The target was a rhodanese from Cyanobacteriota, or possibly one domain of that protein. Its site was a patch made largely of loops, with some helix and strand, where acidic, amide and nonpolar side chains lay close together.

Target sequence: MNLSSINVQELEVILREENPEIQLIDVREEREADIAFLPQFQLFPLSQYEQWSDKIKTVFKPELETIVICHHGIRSANMCQWLISQGFTKVKNVSGGINAYAVYIDSSIPRY

The binder was a nanobody, numbered here sequentially along its chain, and it began as: EVQLVESGGGLVQAGGSLRLSCVASGIDIELIRMAWYRQPPGNERDWVATIGPSITRYADSVKGRFTVSRDNAKNTLYLQMNSLEPEDTATYYCWDPLNKIWGQGTLVTVSS

In silico complex, binder last:
Amino acid sequence: MNLSSINVQELEVILREENPEIQLIDVREEREADIAFLPQFQLFPLSQYEQWSDKIKTVFKPELETIVICHHGIRSANMCQWLISQGFTKVKNVSGGINAYAVYIDSSIPRY
Amino acid sequence: EVQLVESGGGLVQAGGSLRLSCVASGIDIELIRMAWYRQPPGNERDWVATIGPSITRYADSVKGRFTVSRDNAKNTLYLQMNSLEPEDTATYYCWDPLNKIWGQGTLVTVSS
Repeated sequence: MNLSSINVQELEVILREENPEIQLIDVREEREADIAFLPQFQLFPLSQYEQWSDKIKTVFKPELETIVICHHGIRSANMCQWLISQGFTKVKNVSGGINAYAVYIDSSIPRY
Repeated sequence: EVQLVESGGGLVQAGGSLRLSCVASGIDIELIRMAWYRQPPGNERDWVATIGPSITRYADSVKGRFTVSRDNAKNTLYLQMNSLEPEDTATYYCWDPLNKIWGQGTLVTVSS
């Protein structure tokens, strides 16, 4: 298995550039998103997999770059593997997740 | 192609109310997060509110006064603004974070 990743400095650039060909997925739970929030990401909680898994390609395009985040990078790595199995060809995990983003990029984001 | 068109802005006295609309085409807003931002004169765009399939969030400065909602049949996002203050004066934008599309904006001016 060959997972690509980006760091939070690269993520900051991506968020600032607003490239429409880059898709952003957050796999944290709704309660976590209530605490620490990145408005650029679409929220698809892993615990709700059965509710959204058959709809993923109606929202996202498999040929576009897709960046996945969670709290620390573990759950999002699992989502990346699943996306690859669904035909997504440019999938990247955010190393250190939103926690690293809060520490190094945007201290206004609460840590938990 | 995705397009977002805001309307409903205008001049209102402090304490008054306005309802903004954002008509979307080229996407199904039911399936994604959408957001309202505002840009006060001479300032950067500030986040106002986000509405997703299951979660709604507001900036602290507007909680209790503003309500975001949507009408999925009309593919339209709304921002109900009550108890308006002069500090709410801004151009208001709807935003599609998935496709990175901004509307043209609608100006709200709150006089004291």

On the target, the site took in a loop stretch around Glu18 to Pro20, helical Glu30, Ala33 and Asp34, a run of loop from Phe37 to Gln48, and Val59 and Phe60. Every structure and every effect on binding below came from computation, not from experiment. Each trial made one edit to the incumbent, the best design up to that point, and was compared with it.

In trial 1, Pro97Ala in CDR3 was predicted to be harmful for binding to the target. Pro97 had rested against the target's Gln40, and with alanine there the complex could not be modelled reliably. Proline's ring both offers a nonpolar surface and restricts the backbone, so the edit may have cost some of the loop's shape as well as a contact.

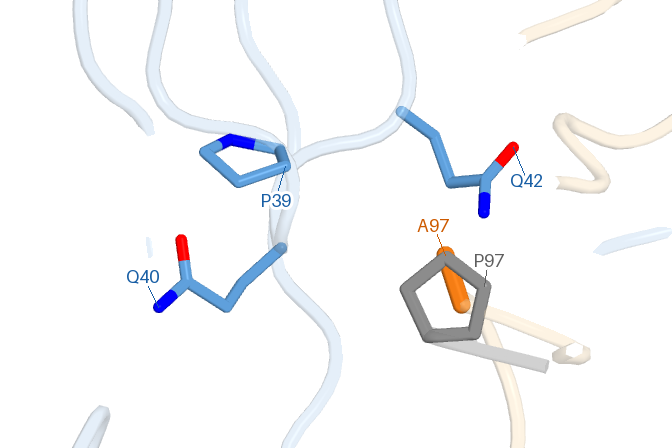
Pro97Ala near the target's Pro39, Gln40 and Gln42, with the old side chain in gray, the new one in orange and target residues in blue. Only one of the repeated predictions is pictured each time, with dashes for its possible hydrogen bonds; a bond that most other predictions lack is treated as absent in the text.

In trial 2, the Pro97Thr change decreased the binder's predicted affinity. Threonine is closer to proline in bulk, yet it too left the binding arrangement uncertain. Since neither replacement could stand in for the ring beside the target's Gln40, backbone restraint seemed a likelier requirement than size alone.

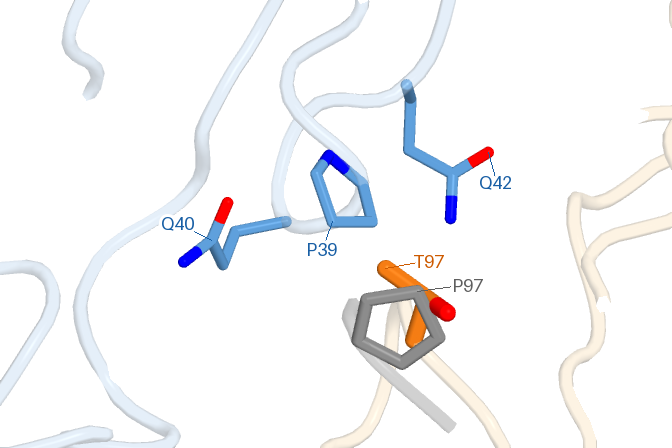
Pro97Thr beside the target's Pro39, Gln40 and Gln42.

Given Arg57Gly in CDR2, the edit of trial 3, the model expected diminished binding. Arg57 had hydrogen-bonded to the backbone of the target's Ala33 and Asp34 while lying against Asp34 and Phe37. Arginine can do both jobs because it carries hydrogen-bond donors at the end of a long, partly nonpolar stem. Glycine offered neither feature, and no dependable complex emerged.

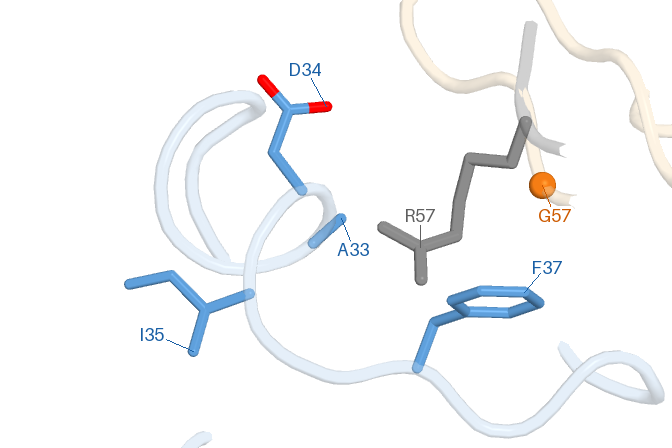
Arg57Gly with the target's Ala33, Asp34, Ile35 and Phe37.

In trial 4, grafting Leu98Ile onto the incumbent loosened its predicted grip. Leu98, in CDR3, had nestled among the target's Gln42, Val59 and Phe60, whereas the isoleucine variant could not be placed with confidence. The two side chains are isomers, but isoleucine branches next to the backbone, which suggested that shape mattered here in addition to hydrophobicity.

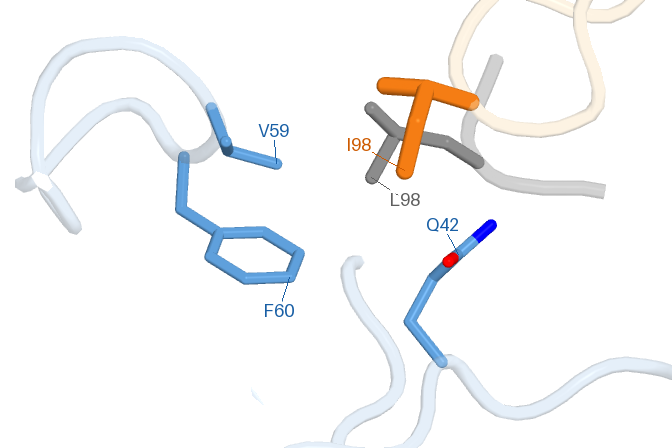
Leu98Ile among the target's Gln42, Val59 and Phe60.

In trial 5, the Ile55Gly variant was predicted to bind more tightly than the incumbent, and took its place. Ile55, in CDR2, had leaned on the target's Glu30, which glycine only grazed. Elsewhere, the binder's Trp95 gained contact with the target's Pro39, and its Leu98 lost contact with Val59. A greasy side chain is a poor partner for a carboxylate, so removing it may have helped, as may glycine's backbone freedom.

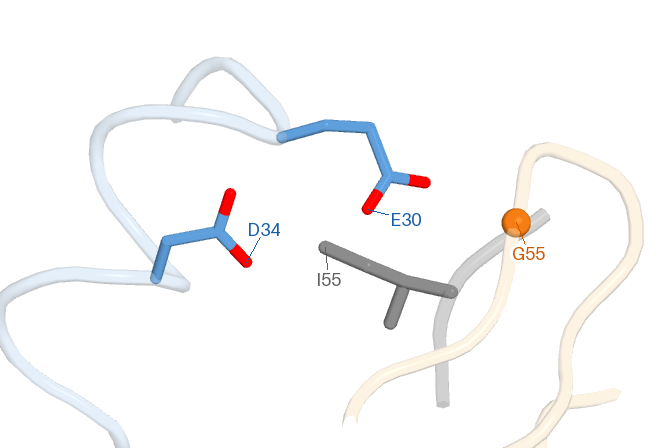
Ile55Gly next to the target's Glu30 and Asp34.

In trial 6, Ser54His in CDR2 was essentially inconsequential for predicted binding, and was not kept. Ser54 had touched and hydrogen-bonded to the target's Glu30. Histidine preserved that, added hydrogen bonds to Gln48 and the backbone of Leu43, and lay against Leu43 and Pro45. However, the binder's Arg33 lost its close packing with the target's Gln42 and Leu43, so gains in one place may have been offset in another.

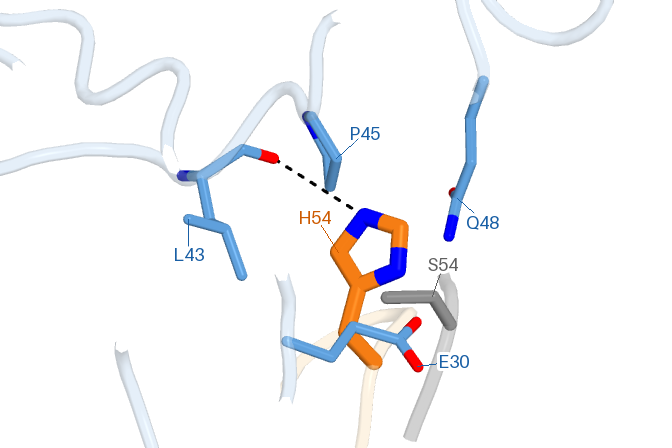
Ser54His with the target's Glu30, Leu43, Pro45 and Gln48.

In trial 7, the Leu31Tyr change in CDR1 lowered the computed affinity. Leu31 had sat against the target's Val59, and tyrosine kept that contact while also reaching Lys55. The contacts alone did not explain the decline, though a larger ring with a polar tip may have suited this spot less well than leucine.

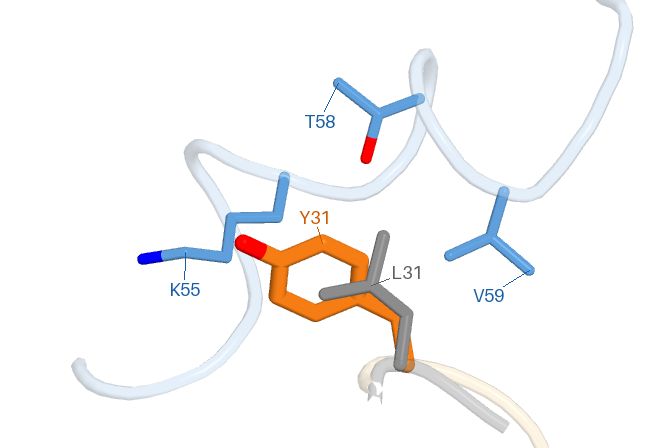
Leu31Tyr near the target's Lys55, Thr58 and Val59.

Given Arg33Phe in CDR1, in trial 8, the model expected greatly diminished binding. The binder's Arg33 had stretched along the target's Phe37, Gln42 and Leu43, with its own backbone hydrogen-bonded to Gln42. An aromatic ring might look a natural partner for those nonpolar neighbours, but no trustworthy arrangement was found. The rigid ring possibly could not fit where a flexible chain had lain.

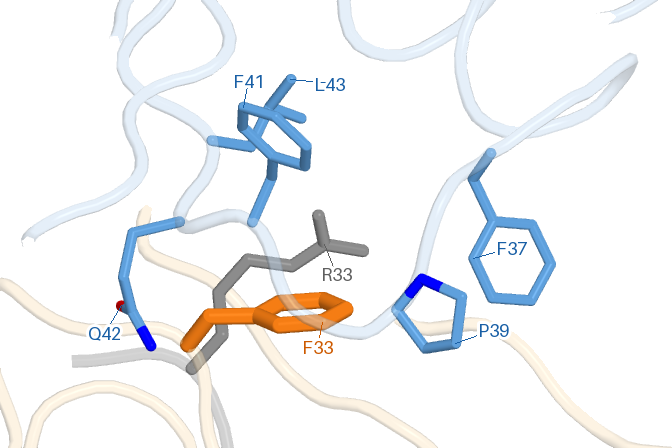
Arg33Phe with the target's Phe37, Pro39, Phe41, Gln42 and Leu43.

In trial 9, introducing Thr50Arg into CDR2 sharply loosened the incumbent's predicted grip. Thr50 had made only glancing contact with the target's Phe37, and the arginine variant had no well-defined position on the target. A light contact need not mean spare room: a long, charged side chain may have crowded the aromatic ring.

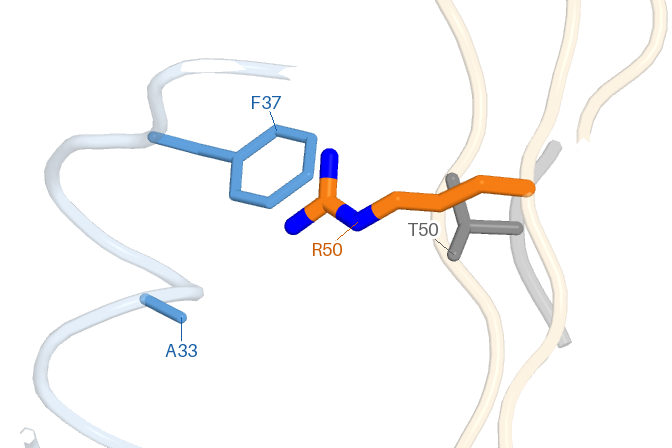
Thr50Arg beside the target's Ala33 and Phe37.

In trial 10, the Ser54Asn variant was computed to bind more tightly than the incumbent and replaced it, carrying Gly55 along. Asparagine kept serine's hydrogen bond to the target's Glu30, added one to Gln48 and settled against Leu43. Its amide can both donate and accept hydrogen bonds. Histidine had reached the same partners, but the smaller asparagine did so without costing contacts elsewhere, which plausibly made the difference.

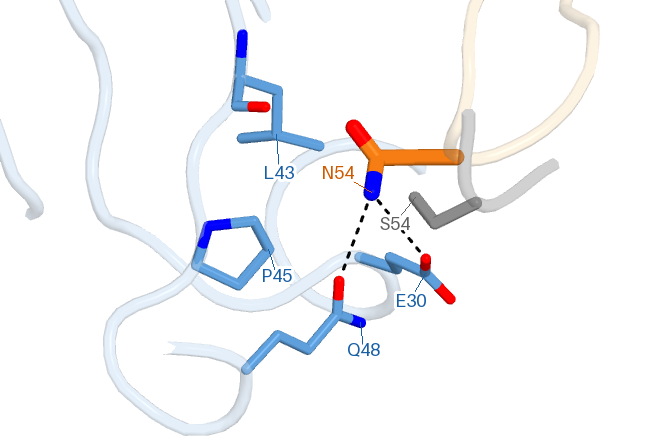
Ser54Asn with the target's Glu30, Leu43, Pro45 and Gln48.

In trial 11, Arg57Asp was predicted to be severely harmful for binding. In this incumbent, Arg57 formed a salt bridge with the target's Asp34, hydrogen-bonded to the backbone of Glu30 and Ala33, and lay against Ala33 and Phe37. With aspartate, the complex could not be reliably predicted. Like glycine, it lacked arginine's reach and donors, and it also brought negative charge to an acidic helix, which could account for the larger penalty.

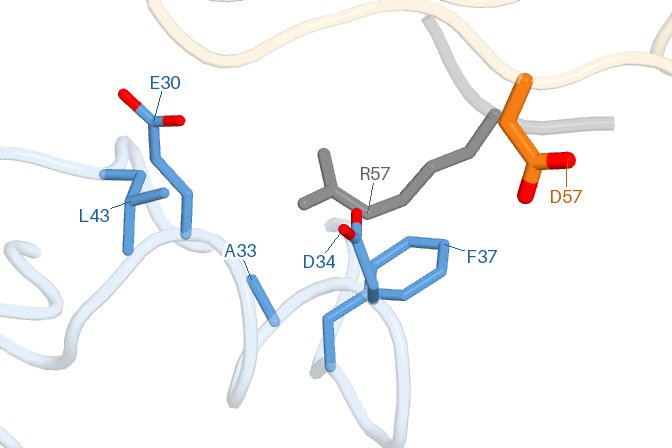
Arg57Asp with the target's Glu30, Ala33, Asp34, Phe37 and Leu43.

In trial 12, the Leu31Lys change greatly decreased the predicted affinity. Leucine's nonpolar contact with the target's Val59 gave way to an uncertain complex. Lysine would put a positive charge near that valine and perhaps near the target's own Lys55. Together with the milder loss from tyrosine, this suggested a preference for a moderately sized, nonpolar side chain.

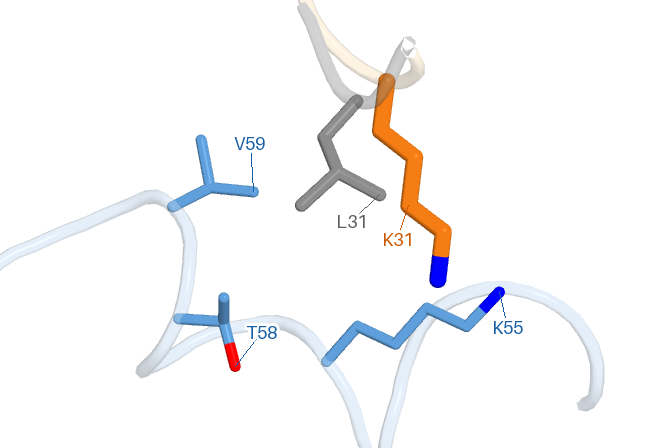
Leu31Lys laid onto the earlier design's pose, near the target's Lys55, Thr58 and Val59.

Given Trp95Asn in CDR3, in trial 13, the model expected binding to be roughly unaltered, and the incumbent stayed. Trp95 had lain against the target's Pro39 and Gln40, while asparagine made no consistent contact with the target. That so large a ring could go with little effect implied that it contributed less than its size suggested.

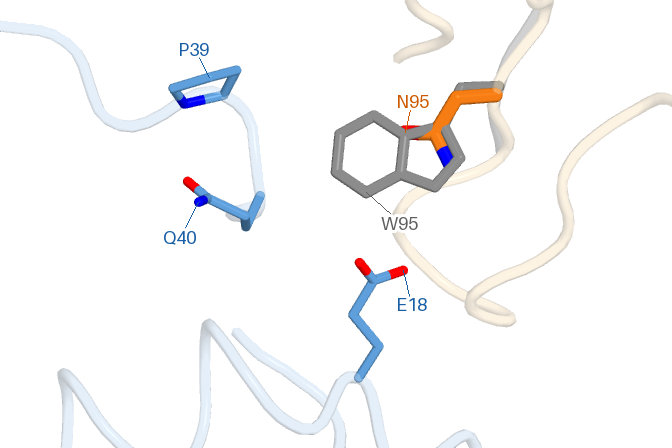
Trp95Asn near the target's Glu18, Pro39 and Gln40.

In trial 14, grafting Arg33Pro onto the incumbent drastically weakened its predicted hold. The binder's Arg33 now touched the target's Phe37 and Gln42 and hydrogen-bonded to the backbone of Phe41, while its own backbone still bonded to Gln42. The proline variant gave no credible complex. Proline has no backbone NH and constrains the chain, and either property could have disrupted the bond to Gln42.

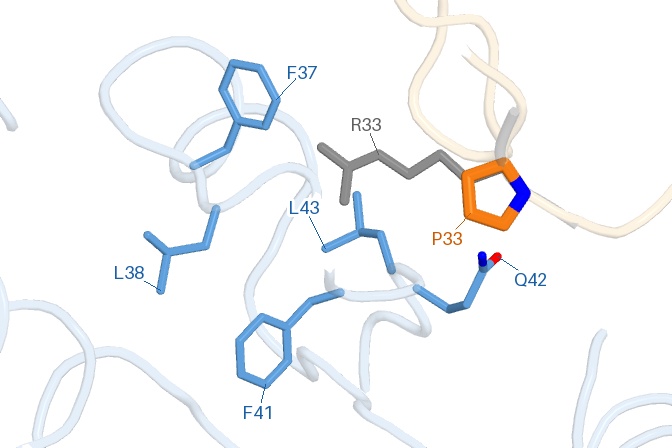
Arg33Pro laid onto the earlier design's pose, with the target's Phe37, Leu38, Phe41, Gln42 and Leu43.

In trial 15, the Asn54Leu variant was predicted to bind far less tightly than the incumbent. Leucine still touched the target's Glu30 and Leu43 and also reached Pro45, but the hydrogen bonds to Glu30 and Gln48 vanished. The binder's Arg57 lost its bond to the Glu30 backbone as well. Serine, histidine and asparagine had all hydrogen-bonded to Glu30, and leucine is close to asparagine in shape, so polarity was probably what it lacked.

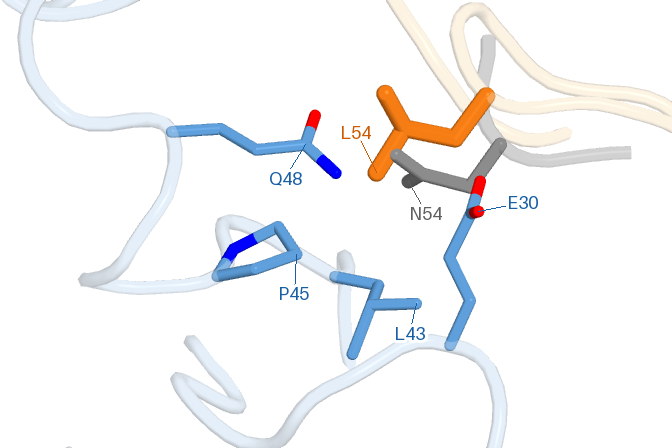
Asn54Leu with the target's Glu30, Leu43, Pro45 and Gln48.

In trial 16, Ile32Gly in CDR1 was very harmful to modelled binding. Ile32 had only brushed the target's Gln42 and Val59, yet without its side chain the nanobody could not be positioned reliably. Such faint contacts did not explain so large a loss. Isoleucine may instead have braced the loop, including the neighbouring backbone at position 33.

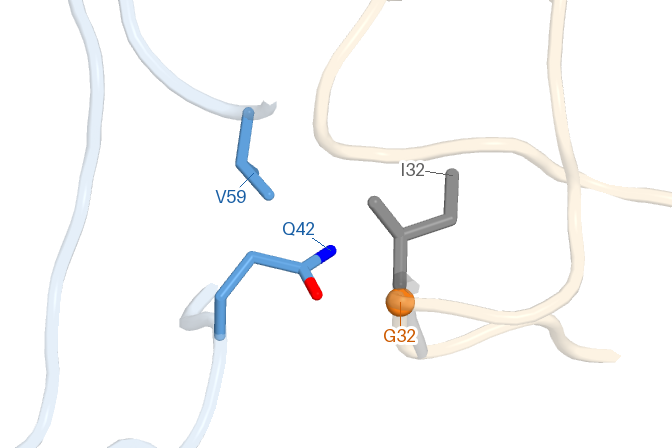
Ile32Gly laid onto the earlier design's pose, beside the target's Gln42 and Val59.

In trial 17, the Arg33Lys change steeply reduced the predicted affinity. Lysine preserved the positive charge and much of the length, but no dependable complex remained in which to look for arginine's contacts with the target's Phe37, Phe41 and Gln42. Charge alone was apparently not enough, and lysine's compact amine may have been harder to accommodate than arginine's flat, multiply bonding tip.

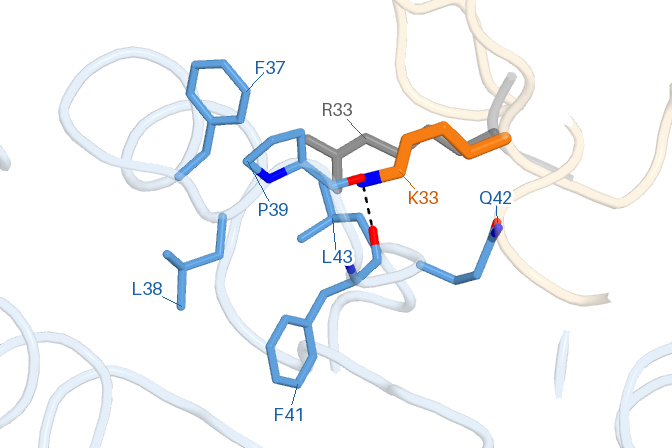
Arg33Lys with the target's Phe37, Leu38, Pro39, Phe41, Gln42 and Leu43.

Given Arg33Asn, in trial 18, the model expected greatly improved binding, and the variant became the incumbent. Asparagine gave up arginine's packing against the target's Phe37 and Gln42 and its hydrogen bond to Phe41, keeping only the bond from its own backbone to Gln42. The contacts did not explain the gain. One reading that also fits phenylalanine, proline and lysine is that this position needed an ordinary backbone and little bulk, with arginine tolerated because its tip found a partner.

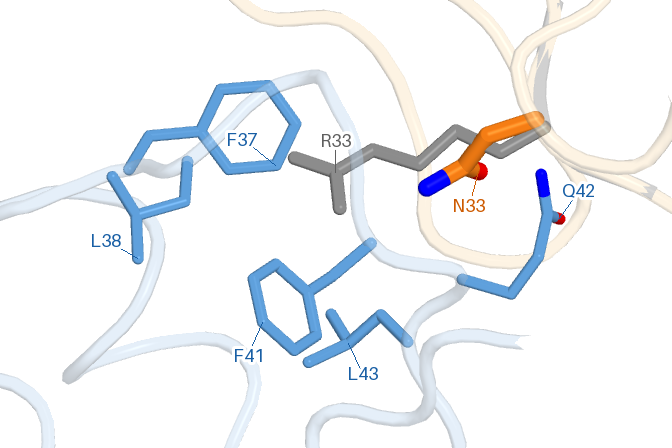
Arg33Asn with the target's Phe37, Leu38, Phe41, Gln42 and Leu43.

That variant was the best design overall. It combined Ile55Gly, Ser54Asn and Arg33Asn, had a confidently modelled interface, and was predicted to bind far better than the starting nanobody.

Final sequence: EVQLVESGGGLVQAGGSLRLSCVASGIDIELINMAWYRQPPGNERDWVATIGPNGTRYADSVKGRFTVSRDNAKNTLYLQMNSLEPEDTATYYCWDPLNKIWGQGTLVTVSS

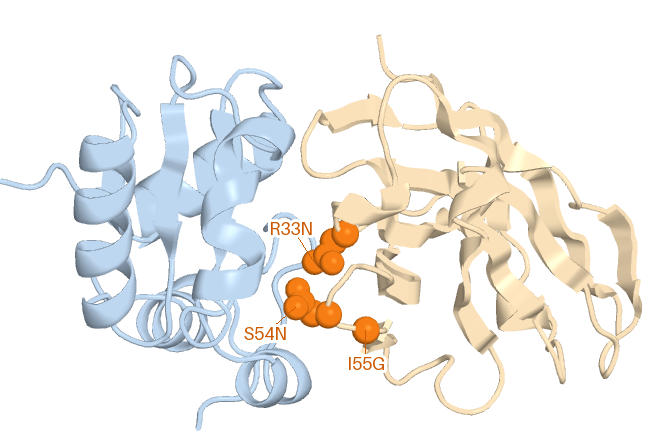
The whole final complex, with the target in pale blue, the binder in pale orange and the side chains that differ from the start as orange spheres.

Against this target, the predictions favored a binder that met the acidic helix with polar groups. Asparagine at binder position 54 linked the target's Glu30 and Gln48, while arginine at 57 paired with Asp34 and lay against Phe37. Between them, glycine did better than isoleucine at 55. Facing the target's Gln42, the preference was for a compact asparagine at binder position 33 with its backbone hydrogen bond intact, and for isoleucine over glycine at 32.

Nonpolar contacts appeared to depend on shape: proline at binder position 97 against the target's Gln40, leucine at 98 against Gln42, Val59 and Phe60, and threonine at 50 beside Phe37. Leucine also remained the best option tried at 31, whereas Trp95 seemed dispensable. The binder's Trp47 touched the target's Phe37 and Pro39, and its Lys100 and Trp102 engaged the region around Glu18, but these were never edited, so their importance went untested.

The predictions argued against a nonpolar side chain at binder position 54, a missing or acidic one at 57, a long charged one at 31 or 50, and phenylalanine, proline or lysine at 33. They also gave no support to adding contacts for their own sake, since a greatly improved prediction came from a side chain that touched less of the target.